# Tuning a minibinder against a Faecalibacterium four-helix bundle

The target is a four-helix bundle protein from Faecalibacterium, and the sequence used here may be one domain of it.

Target sequence: MREDKLAERSMEFAVQIIELTKTLRMRKEFIMANQIGRSGTSIGANIREAHYAQSRDDFVSKLEIALKEANETDYWLELLFRTGYLPDQQFRQLRAQCVELRVLLIASCRTAKQKPHS

The binder is a miniprotein of 91 residues.

Starting design: MKKLLKELEKFYEENKKNMSEESKKRYLEIKAVLEKLVKVKKKDFKKYKDDFYEVLGKALDFFEENGMEDPQVEAAVEALKEIRKLEKELQ

Predicted structure:
Amino acid sequence: MREDKLAERSMEFAVQIIELTKTLRMRKEFIMANQIGRSGTSIGANIREAHYAQSRDDFVSKLEIALKEANETDYWLELLFRTGYLPDQQFRQLRAQCVELRVLLIASCRTAKQKPHS
Amino acid sequence: MKKLLKELEKFYEENKKNMSEESKKRYLEIKAVLEKLVKVKKKDFKKYKDDFYEVLGKALDFFEENGMEDPQVEAAVEALKEIRKLEKELQ
Repeated sequence: MREDKLAERSMEFAVQIIELTKTLRMRKEFIMANQIGRSGTSIGANIREAHYAQSRDDFVSKLEIALKEANETDYWLELLFRTGYLPDQQFRQLRAQCVELRVLLIASCRTAKQKPHS
Repeated sequence: MKKLLKELEKFYEENKKNMSEESKKRYLEIKAVLEKLVKVKKKDFKKYKDDFYEVLGKALDFFEENGMEDPQVEAAVEALKEIRKLEKELQ
């Protein structure tokens, strides 16, 4: 059975995002904590929904949603960094994970589309 | 990373006519970083690891904004594989 790196990586990322939101809330930053908490955990949620897809189009649709959530998460990470809520080392580590998810999602969507009906 | 740089340059030349000035500025910034990173020796990878991921992300942003097609996706996947391979070798 082929390894599902998307599911594994997205869960690892979601756990770290949740830990980040706990820290942000302790610093009374609630707006970005809520936003990144939703977007960062939605990546893995949509990847799991793609696992249960009943068609290729549905599968691609769920992965495309996950990709949009990953792109949004990248924005919140940068905003948190630029506003001083996220230290450089943690920002760079989380961004690296987010970039990996983005590349994997883009590639999975491409693979699912690589043989158009004709 | 060399394939990503070559693909970035090719993509820019093919699409620059329709790019905003802001996108052209971003291209130059991404290119400069990639040119530096392709020269990084394997022994120094750990020091620059996060920079490799960052420039890959910025290249993706640039491609997505300006009409990304299969060649750019292929270059990004290859770059990710190279970064992951180097990370594994340094564990």

The site is a helical surface where the target's Ala96, Val99, Val103, Leu104, Ile106 and Ala107 lie among charged residues, including Arg92, Arg95, Glu100, Arg102 and Arg110. The binder meets it mainly with its third and fourth helices.

All structures and effects on binding here are computed, and none has been tested experimentally. Each round makes one mutation in the template, the best design so far, and compares the result with it.

## 1. Arg84 to lysine

Problem: What does lysine in place of Arg84 do in the binder's fourth helix?

Solution: The design ranks better and becomes the template. Like arginine, lysine packs against the target's Glu100 and forms a salt bridge with it, while sitting near the like-charged Arg9. Lysine's smaller charged group may fit this spot more comfortably, but the unchanged contacts do not explain the gain.

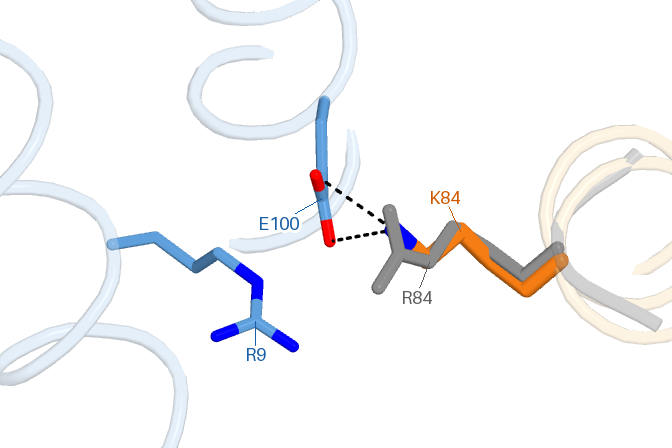
Lysine in place of Arg84 near the target's Arg9 and Glu100, with the old side chain gray, the new one orange and target residues blue. These views use one predicted model apiece and draw its polar contacts as dashes; the text goes by what most predictions agree on, which may be fewer bonds.

## 2. Tyr53 to phenylalanine

Problem: How does phenylalanine in place of Tyr53 fare in the third helix?

Solution: The mutation is predicted to be neutral, so tyrosine stays. Both rings rest against the target's Ala96. They differ only by tyrosine's hydroxyl, which appears to contribute little here.

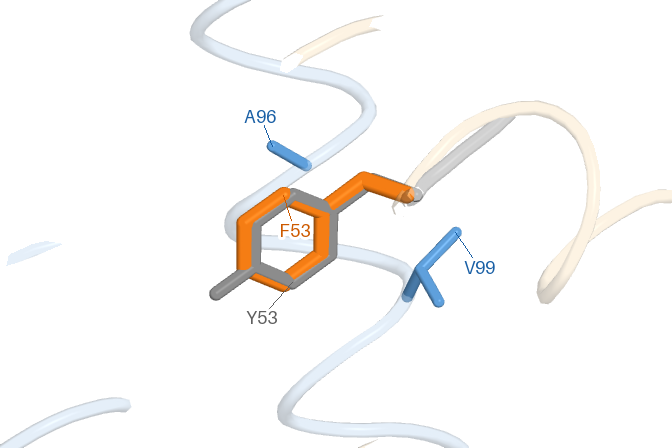
Phenylalanine in place of Tyr53, with the target's Ala96 and Val99.

## 3. Leu80 to glutamate

Problem: What follows from glutamate in place of Leu80, in the fourth helix?

Solution: This design is expected to be a much weaker binder, and leucine is kept. Leucine lies against the target's Glu100, Val103 and Leu104. Glutamate loses Leu104 and brings a negative charge close to Glu100, probably a poor exchange for hydrophobic packing.

Elsewhere, the binder's Asp70 gains a hydrogen bond to the target's Gln114, and the binder's Lys58 is no longer near the like-charged Arg95. Neither makes up the loss.

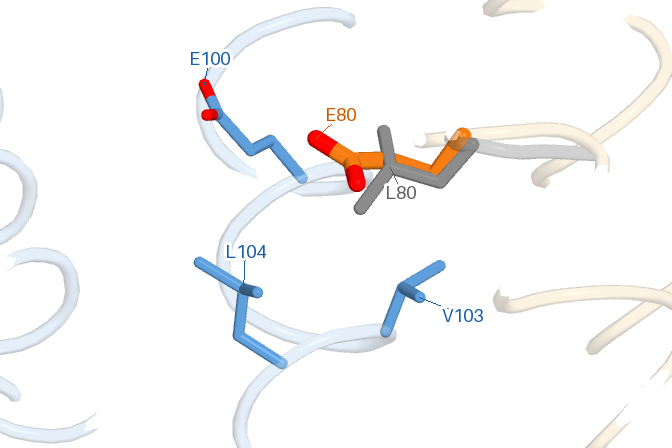
Glutamate in place of Leu80, with the target's Glu100, Val103 and Leu104.

## 4. Glu64 to asparagine

Problem: What is the effect of asparagine in place of Glu64, in the third helix?

Solution: It ranks about level with the template, which stays. Glutamate forms a hydrogen bond with the target's Asn71 and a salt bridge with Arg102, while the shorter, uncharged asparagine holds no lasting contact. The bridge may be dispensable because the binder's Asp61 also pairs with Arg102.

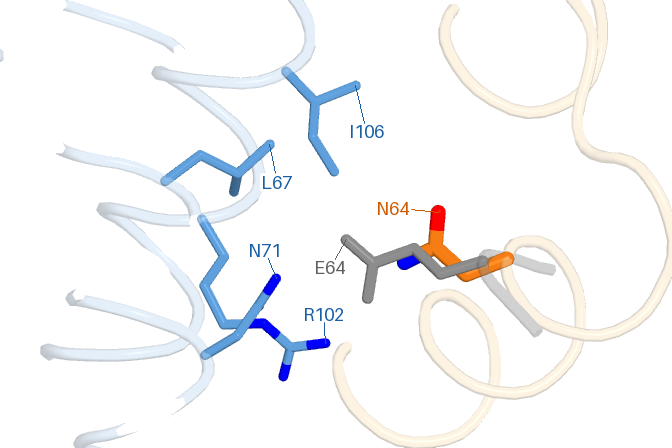
Asparagine in place of Glu64, with the target's Leu67, Asn71, Arg102 and Ile106.

## 5. Leu80 to glutamine

Problem: How does the binder respond to glutamine in place of Leu80?

Solution: It ranks far worse, and the mutation is dropped. Glutamine still touches the target's Glu100 and Val103 but, like glutamate, gives up Leu104. Since glutamine is uncharged, repulsion cannot be the whole story at this position. The likelier common cause is a polar group sitting where leucine offers a hydrophobic surface.

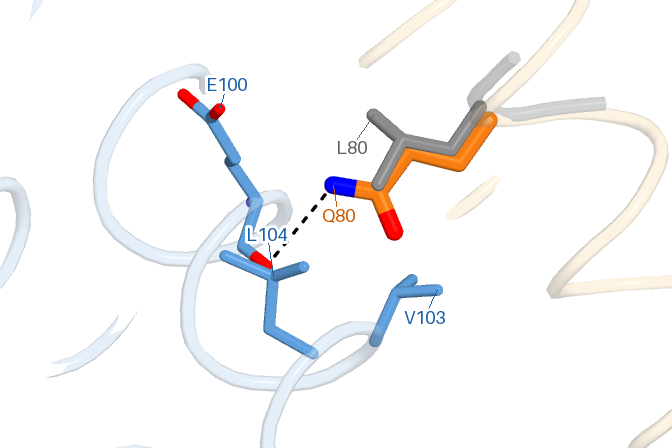
Glutamine in place of Leu80, with the target's Glu100, Val103 and Leu104.

## 6. Lys84 to phenylalanine

Problem: What happens with phenylalanine in place of Lys84?

Solution: The mutation is predicted to be deleterious, so lysine remains. The ring packs against the target's Glu100 and removes the positive charge near Arg9, but it cannot form a salt bridge. Pairing with Glu100 seems to be worth more than relief from Arg9.

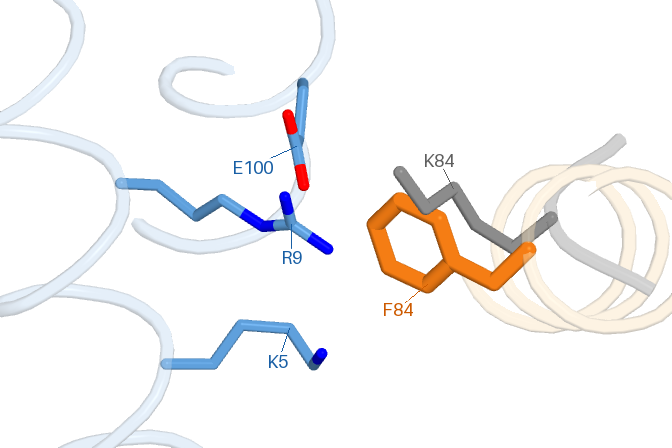
Phenylalanine in place of Lys84, with the target's Lys5, Arg9 and Glu100.

## 7. Leu80 to aspartate

Problem: Where does aspartate in place of Leu80 leave the design?

Solution: A much weaker binder is expected, and the template keeps leucine. Aspartate packs only against the target's Val103, losing the packing with Glu100 and Leu104 while placing its charge near Glu100. The binder's Tyr53 picks up a contact with Glu100, without rescuing the design. Each polar replacement loses Leu104, which supports a need for hydrophobic contact here.

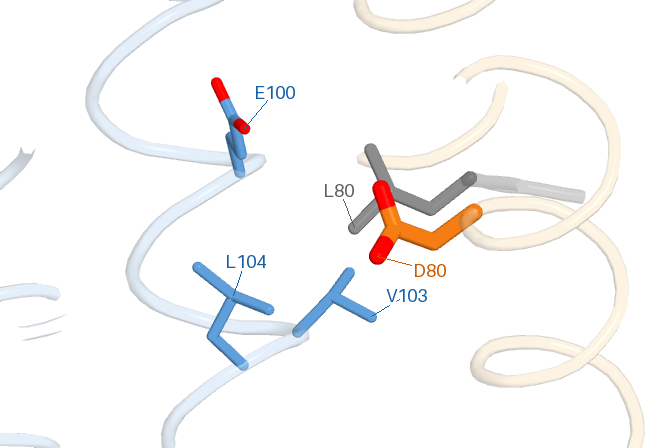
Aspartate in place of Leu80, with the target's Glu100, Val103 and Leu104.

## 8. Asp50 to tyrosine

Problem: What does tyrosine in place of Asp50 do in the third helix?

Solution: The mutation is predicted to be beneficial, and this design, with Tyr50 and Lys84, is the new template. Aspartate packs against the target's Arg92 and forms a salt bridge with it. Tyrosine gives up the bridge but spreads across Arg92, Gln93 and Ala96, and that broader packing plausibly outweighs the lost charge pair. The binder's Asp70 also gains a hydrogen bond to Gln114.

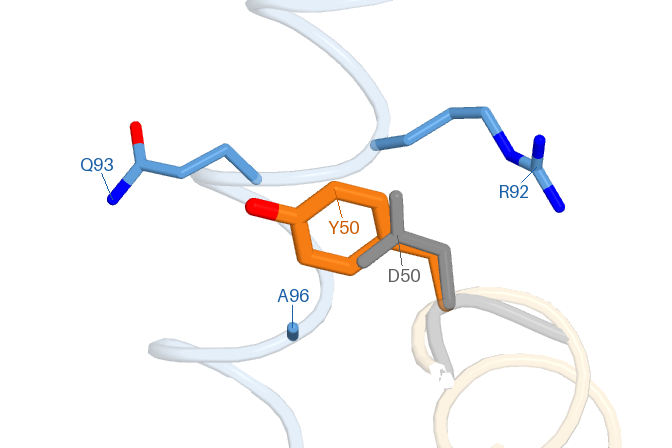
Tyrosine in place of Asp50, with the target's Arg92, Gln93 and Ala96.

## 9. Asp51 to leucine

Problem: One residue along, how does leucine in place of Asp51 compare?

Solution: The ranking is essentially unchanged, and aspartate stays. Its salt bridge with the target's Arg92 disappears, and leucine finds no stable contact instead. The bridge evidently adds little, as is common for charge pairs that compete with water.

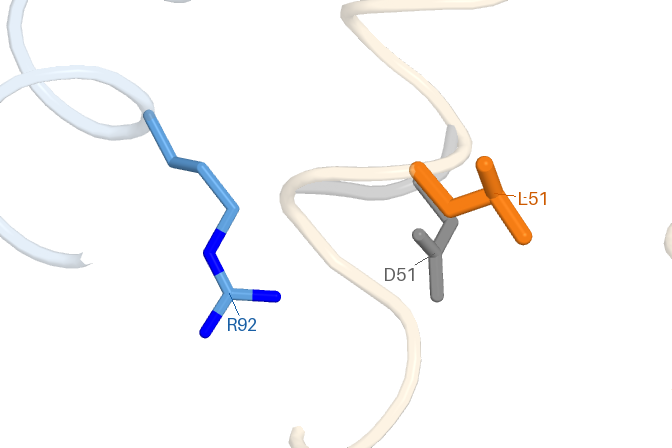
Leucine in place of Asp51, with the target's Arg92.

## 10. Leu56 to tyrosine

Problem: What comes of tyrosine in place of Leu56, in the third helix?

Solution: The design ranks far worse and is set aside. Both side chains pack against the target's Val99 and Val103, and elsewhere the binder's Glu54 loses its salt bridge with Arg95. These contacts hardly account for so large a drop. One possibility is that the larger, polar-tipped ring fits badly in a space suited to leucine.

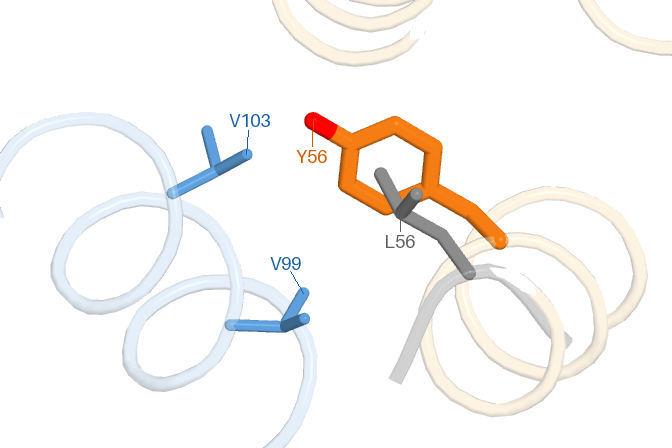
Tyrosine in place of Leu56, with the target's Val99 and Val103.

## 11. Tyr53 to isoleucine

Problem: How does isoleucine in place of Tyr53 affect the design?

Solution: It is expected to be a weaker binder, so tyrosine is retained. Isoleucine keeps the contact with the target's Ala96 and adds Val99, while the binder's Glu54 switches its salt bridge from Arg95 to Arg92. An added contact need not mean a better fit, and the cause of the decline is unclear.

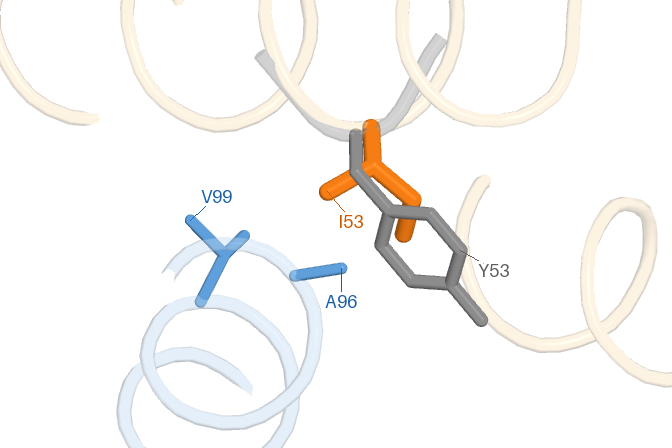
Isoleucine in place of Tyr53, with the target's Ala96 and Val99.

## 12. Glu64 to glycine

Problem: What is the result of glycine in place of Glu64?

Solution: The predicted effect is neutral, and the template is unchanged. With no side chain, glycine loses the salt bridge to the target's Arg102 and makes no persistent contact. Together with asparagine, this suggests that the interface depends little on position 64.

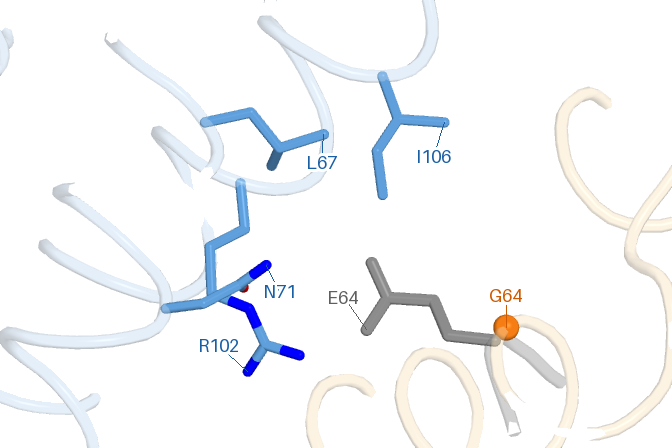
Glycine in place of Glu64, with the target's Leu67, Asn71, Arg102 and Ile106.

## 13. Asp51 to arginine

Problem: What does reversing a charge do, with arginine in place of Asp51?

Solution: The design ranks about the same, so aspartate remains. The bridge to the target's Arg92 is lost and arginine settles on no target residue. Its long, flexible side chain can presumably turn toward solvent and avoid the like charge.

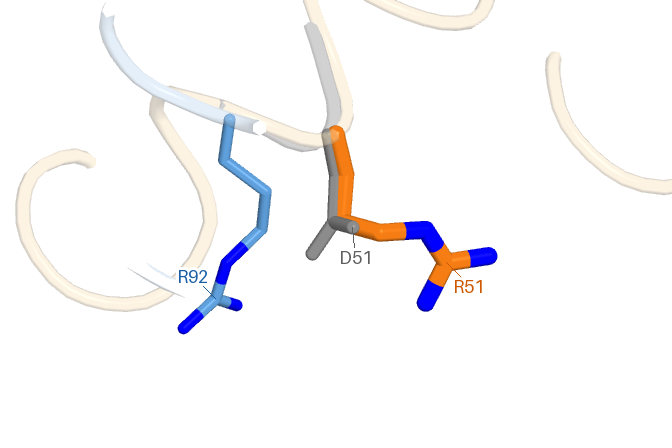
Arginine in place of Asp51, with the target's Arg92.

## 14. Tyr53 to proline

Problem: How does the third helix take proline in place of Tyr53?

Solution: The mutation is predicted to be neutral and is not carried forward. Proline still packs against the target's Ala96, so an aromatic ring seems unnecessary, though proline's tendency to disturb helices calls for caution. The binder's Glu54 again moves from Arg95 to Arg92, so that switch alone is unlikely to explain the isoleucine result.

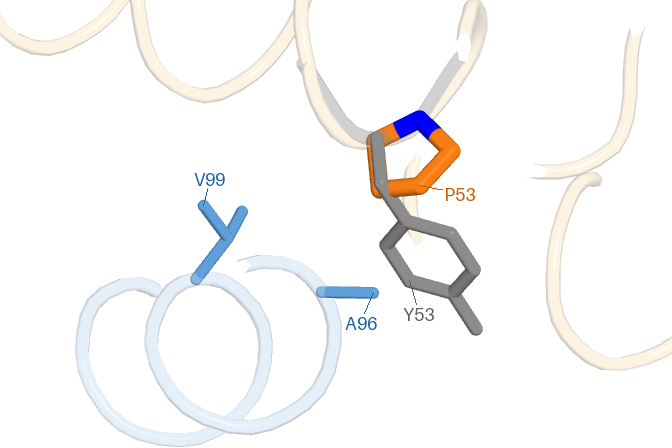
Proline in place of Tyr53, with the target's Ala96 and Val99.

## 15. Glu74 to aspartate

Problem: In the fourth helix, what does aspartate in place of Glu74 change?

Solution: It ranks neither better nor worse, and glutamate stays. The shorter acid still forms the salt bridge with the target's Arg110. The binder's neighboring Val73 loses contact with Ala107, at no apparent cost.

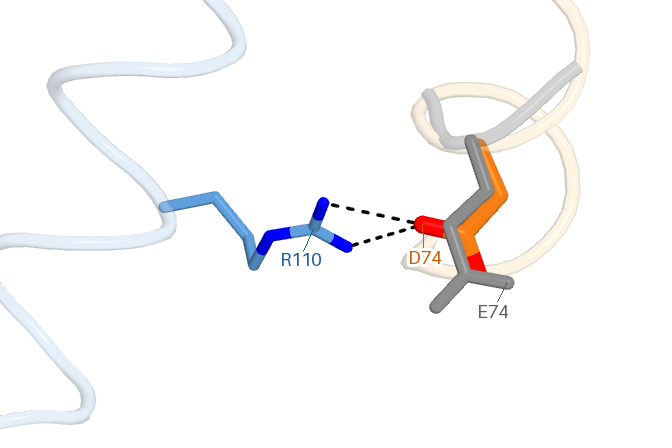
Aspartate in place of Glu74, with the target's Arg110.

## 16. Tyr50 to leucine

Problem: How does leucine in place of Tyr50 measure up?

Solution: Predicted binding is about the same, and the template keeps tyrosine. Leucine packs against the target's Arg92 and Gln93 but misses Ala96, and the binder's Glu54 trades Arg95 for Arg92. This suggests that covering Arg92 and Gln93 matters more than having a ring or reaching Ala96.

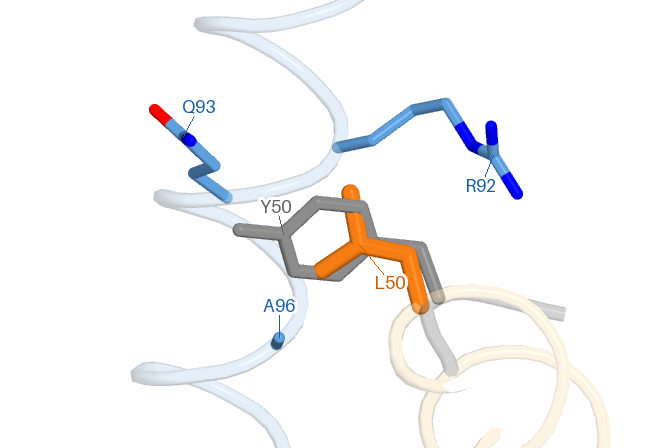
Leucine in place of Tyr50, with the target's Arg92, Gln93 and Ala96.

## 17. Glu74 to methionine

Problem: What happens with methionine in place of Glu74?

Solution: A neutral effect is predicted, leaving the template as it is. Methionine packs against the target's Arg110 where glutamate forms a salt bridge, and the binder's Val73 again loses Ala107. A negative charge appears optional here.

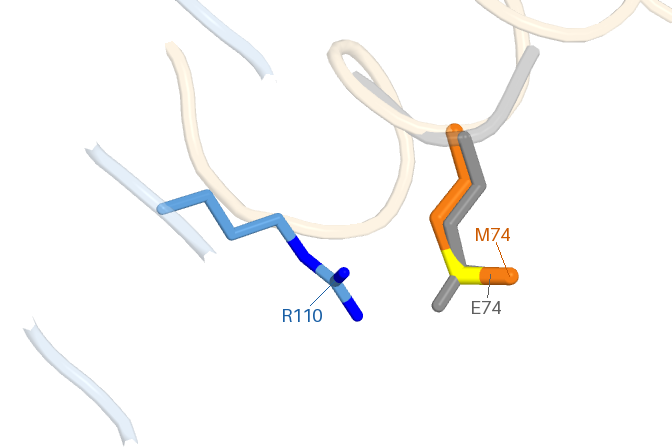
Methionine in place of Glu74, with the target's Arg110.

## 18. Glu74 to leucine

Problem: And what about leucine in place of Glu74?

Solution: This too ranks level with the template and is not adopted. Leucine loses the bridge to the target's Arg110 and has no consistent contact at all. Position 74 probably contributes little, perhaps because the binder's Asp70 and Val73 already pack against that arginine.

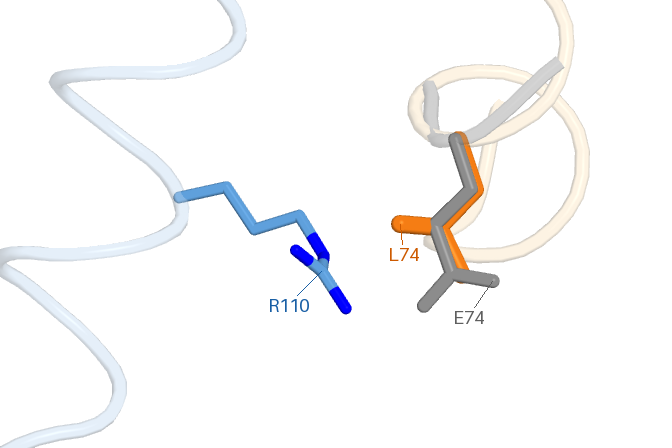
Leucine in place of Glu74, with the target's Arg110.

## 19. Leu60 to glutamate

Problem: What does glutamate in place of Leu60 do in the third helix?

Solution: The mutation is predicted to be neutral, so leucine stays. Glutamate keeps the packing against the target's Val103 and Ile106 but loses Arg102, while the binder's Glu54 gains a bridge to Arg92. Unlike position 80, this spot tolerates an acid, possibly because the surrounding target surface is positively charged.

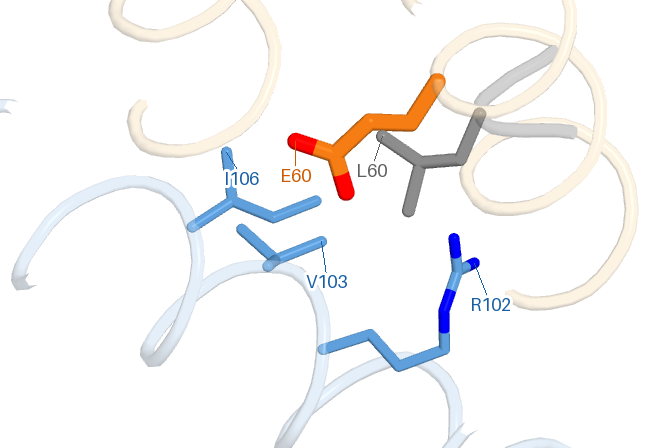
Glutamate in place of Leu60, with the target's Arg102, Val103 and Ile106.

## The resulting design

The best design comes from round 8 and carries tyrosine in place of Asp50 and lysine in place of Arg84. It ranks far better than the start, and its interface is predicted with confidence.

Final design: MKKLLKELEKFYEENKKNMSEESKKRYLEIKAVLEKLVKVKKKDFKKYKYDFYEVLGKALDFFEENGMEDPQVEAAVEALKEIKKLEKELQ

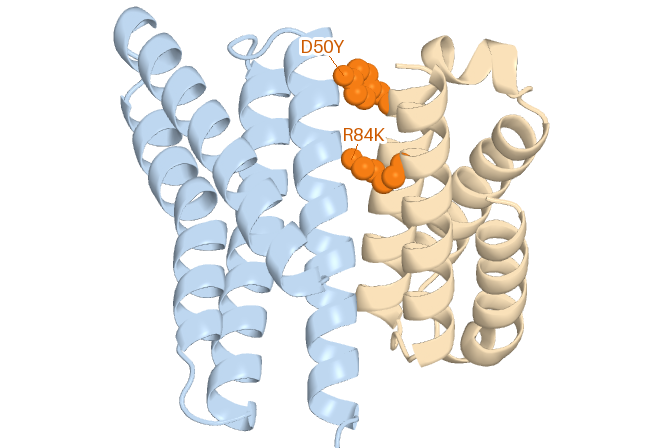
The final complex, with the target pale blue, the binder pale orange and the side chains that differ from the start as orange spheres.

## What this target wants from a binder

The predictions favor leucine at binder positions 56 and 80, over the target's Val99, Val103 and Leu104. Polar or acidic residues at 80 and tyrosine at 56 are the mutations most worth avoiding.

At either end of that patch, they favor a sizable uncharged side chain at 50, tyrosine or leucine, against the target's Arg92 and Gln93, and a positive one at 84, preferably lysine, paired with Glu100. Phenylalanine at 84 and isoleucine at 53 are disfavored, while tyrosine or phenylalanine suits 53.

The salt bridges from binder positions 51, 64 and 74 each appear dispensable when removed singly, and 60 accepts glutamate as well as leucine. The binder's Asp61, Met68, Asp70 and Val73 also contact the target, but their preferences remain unexplored.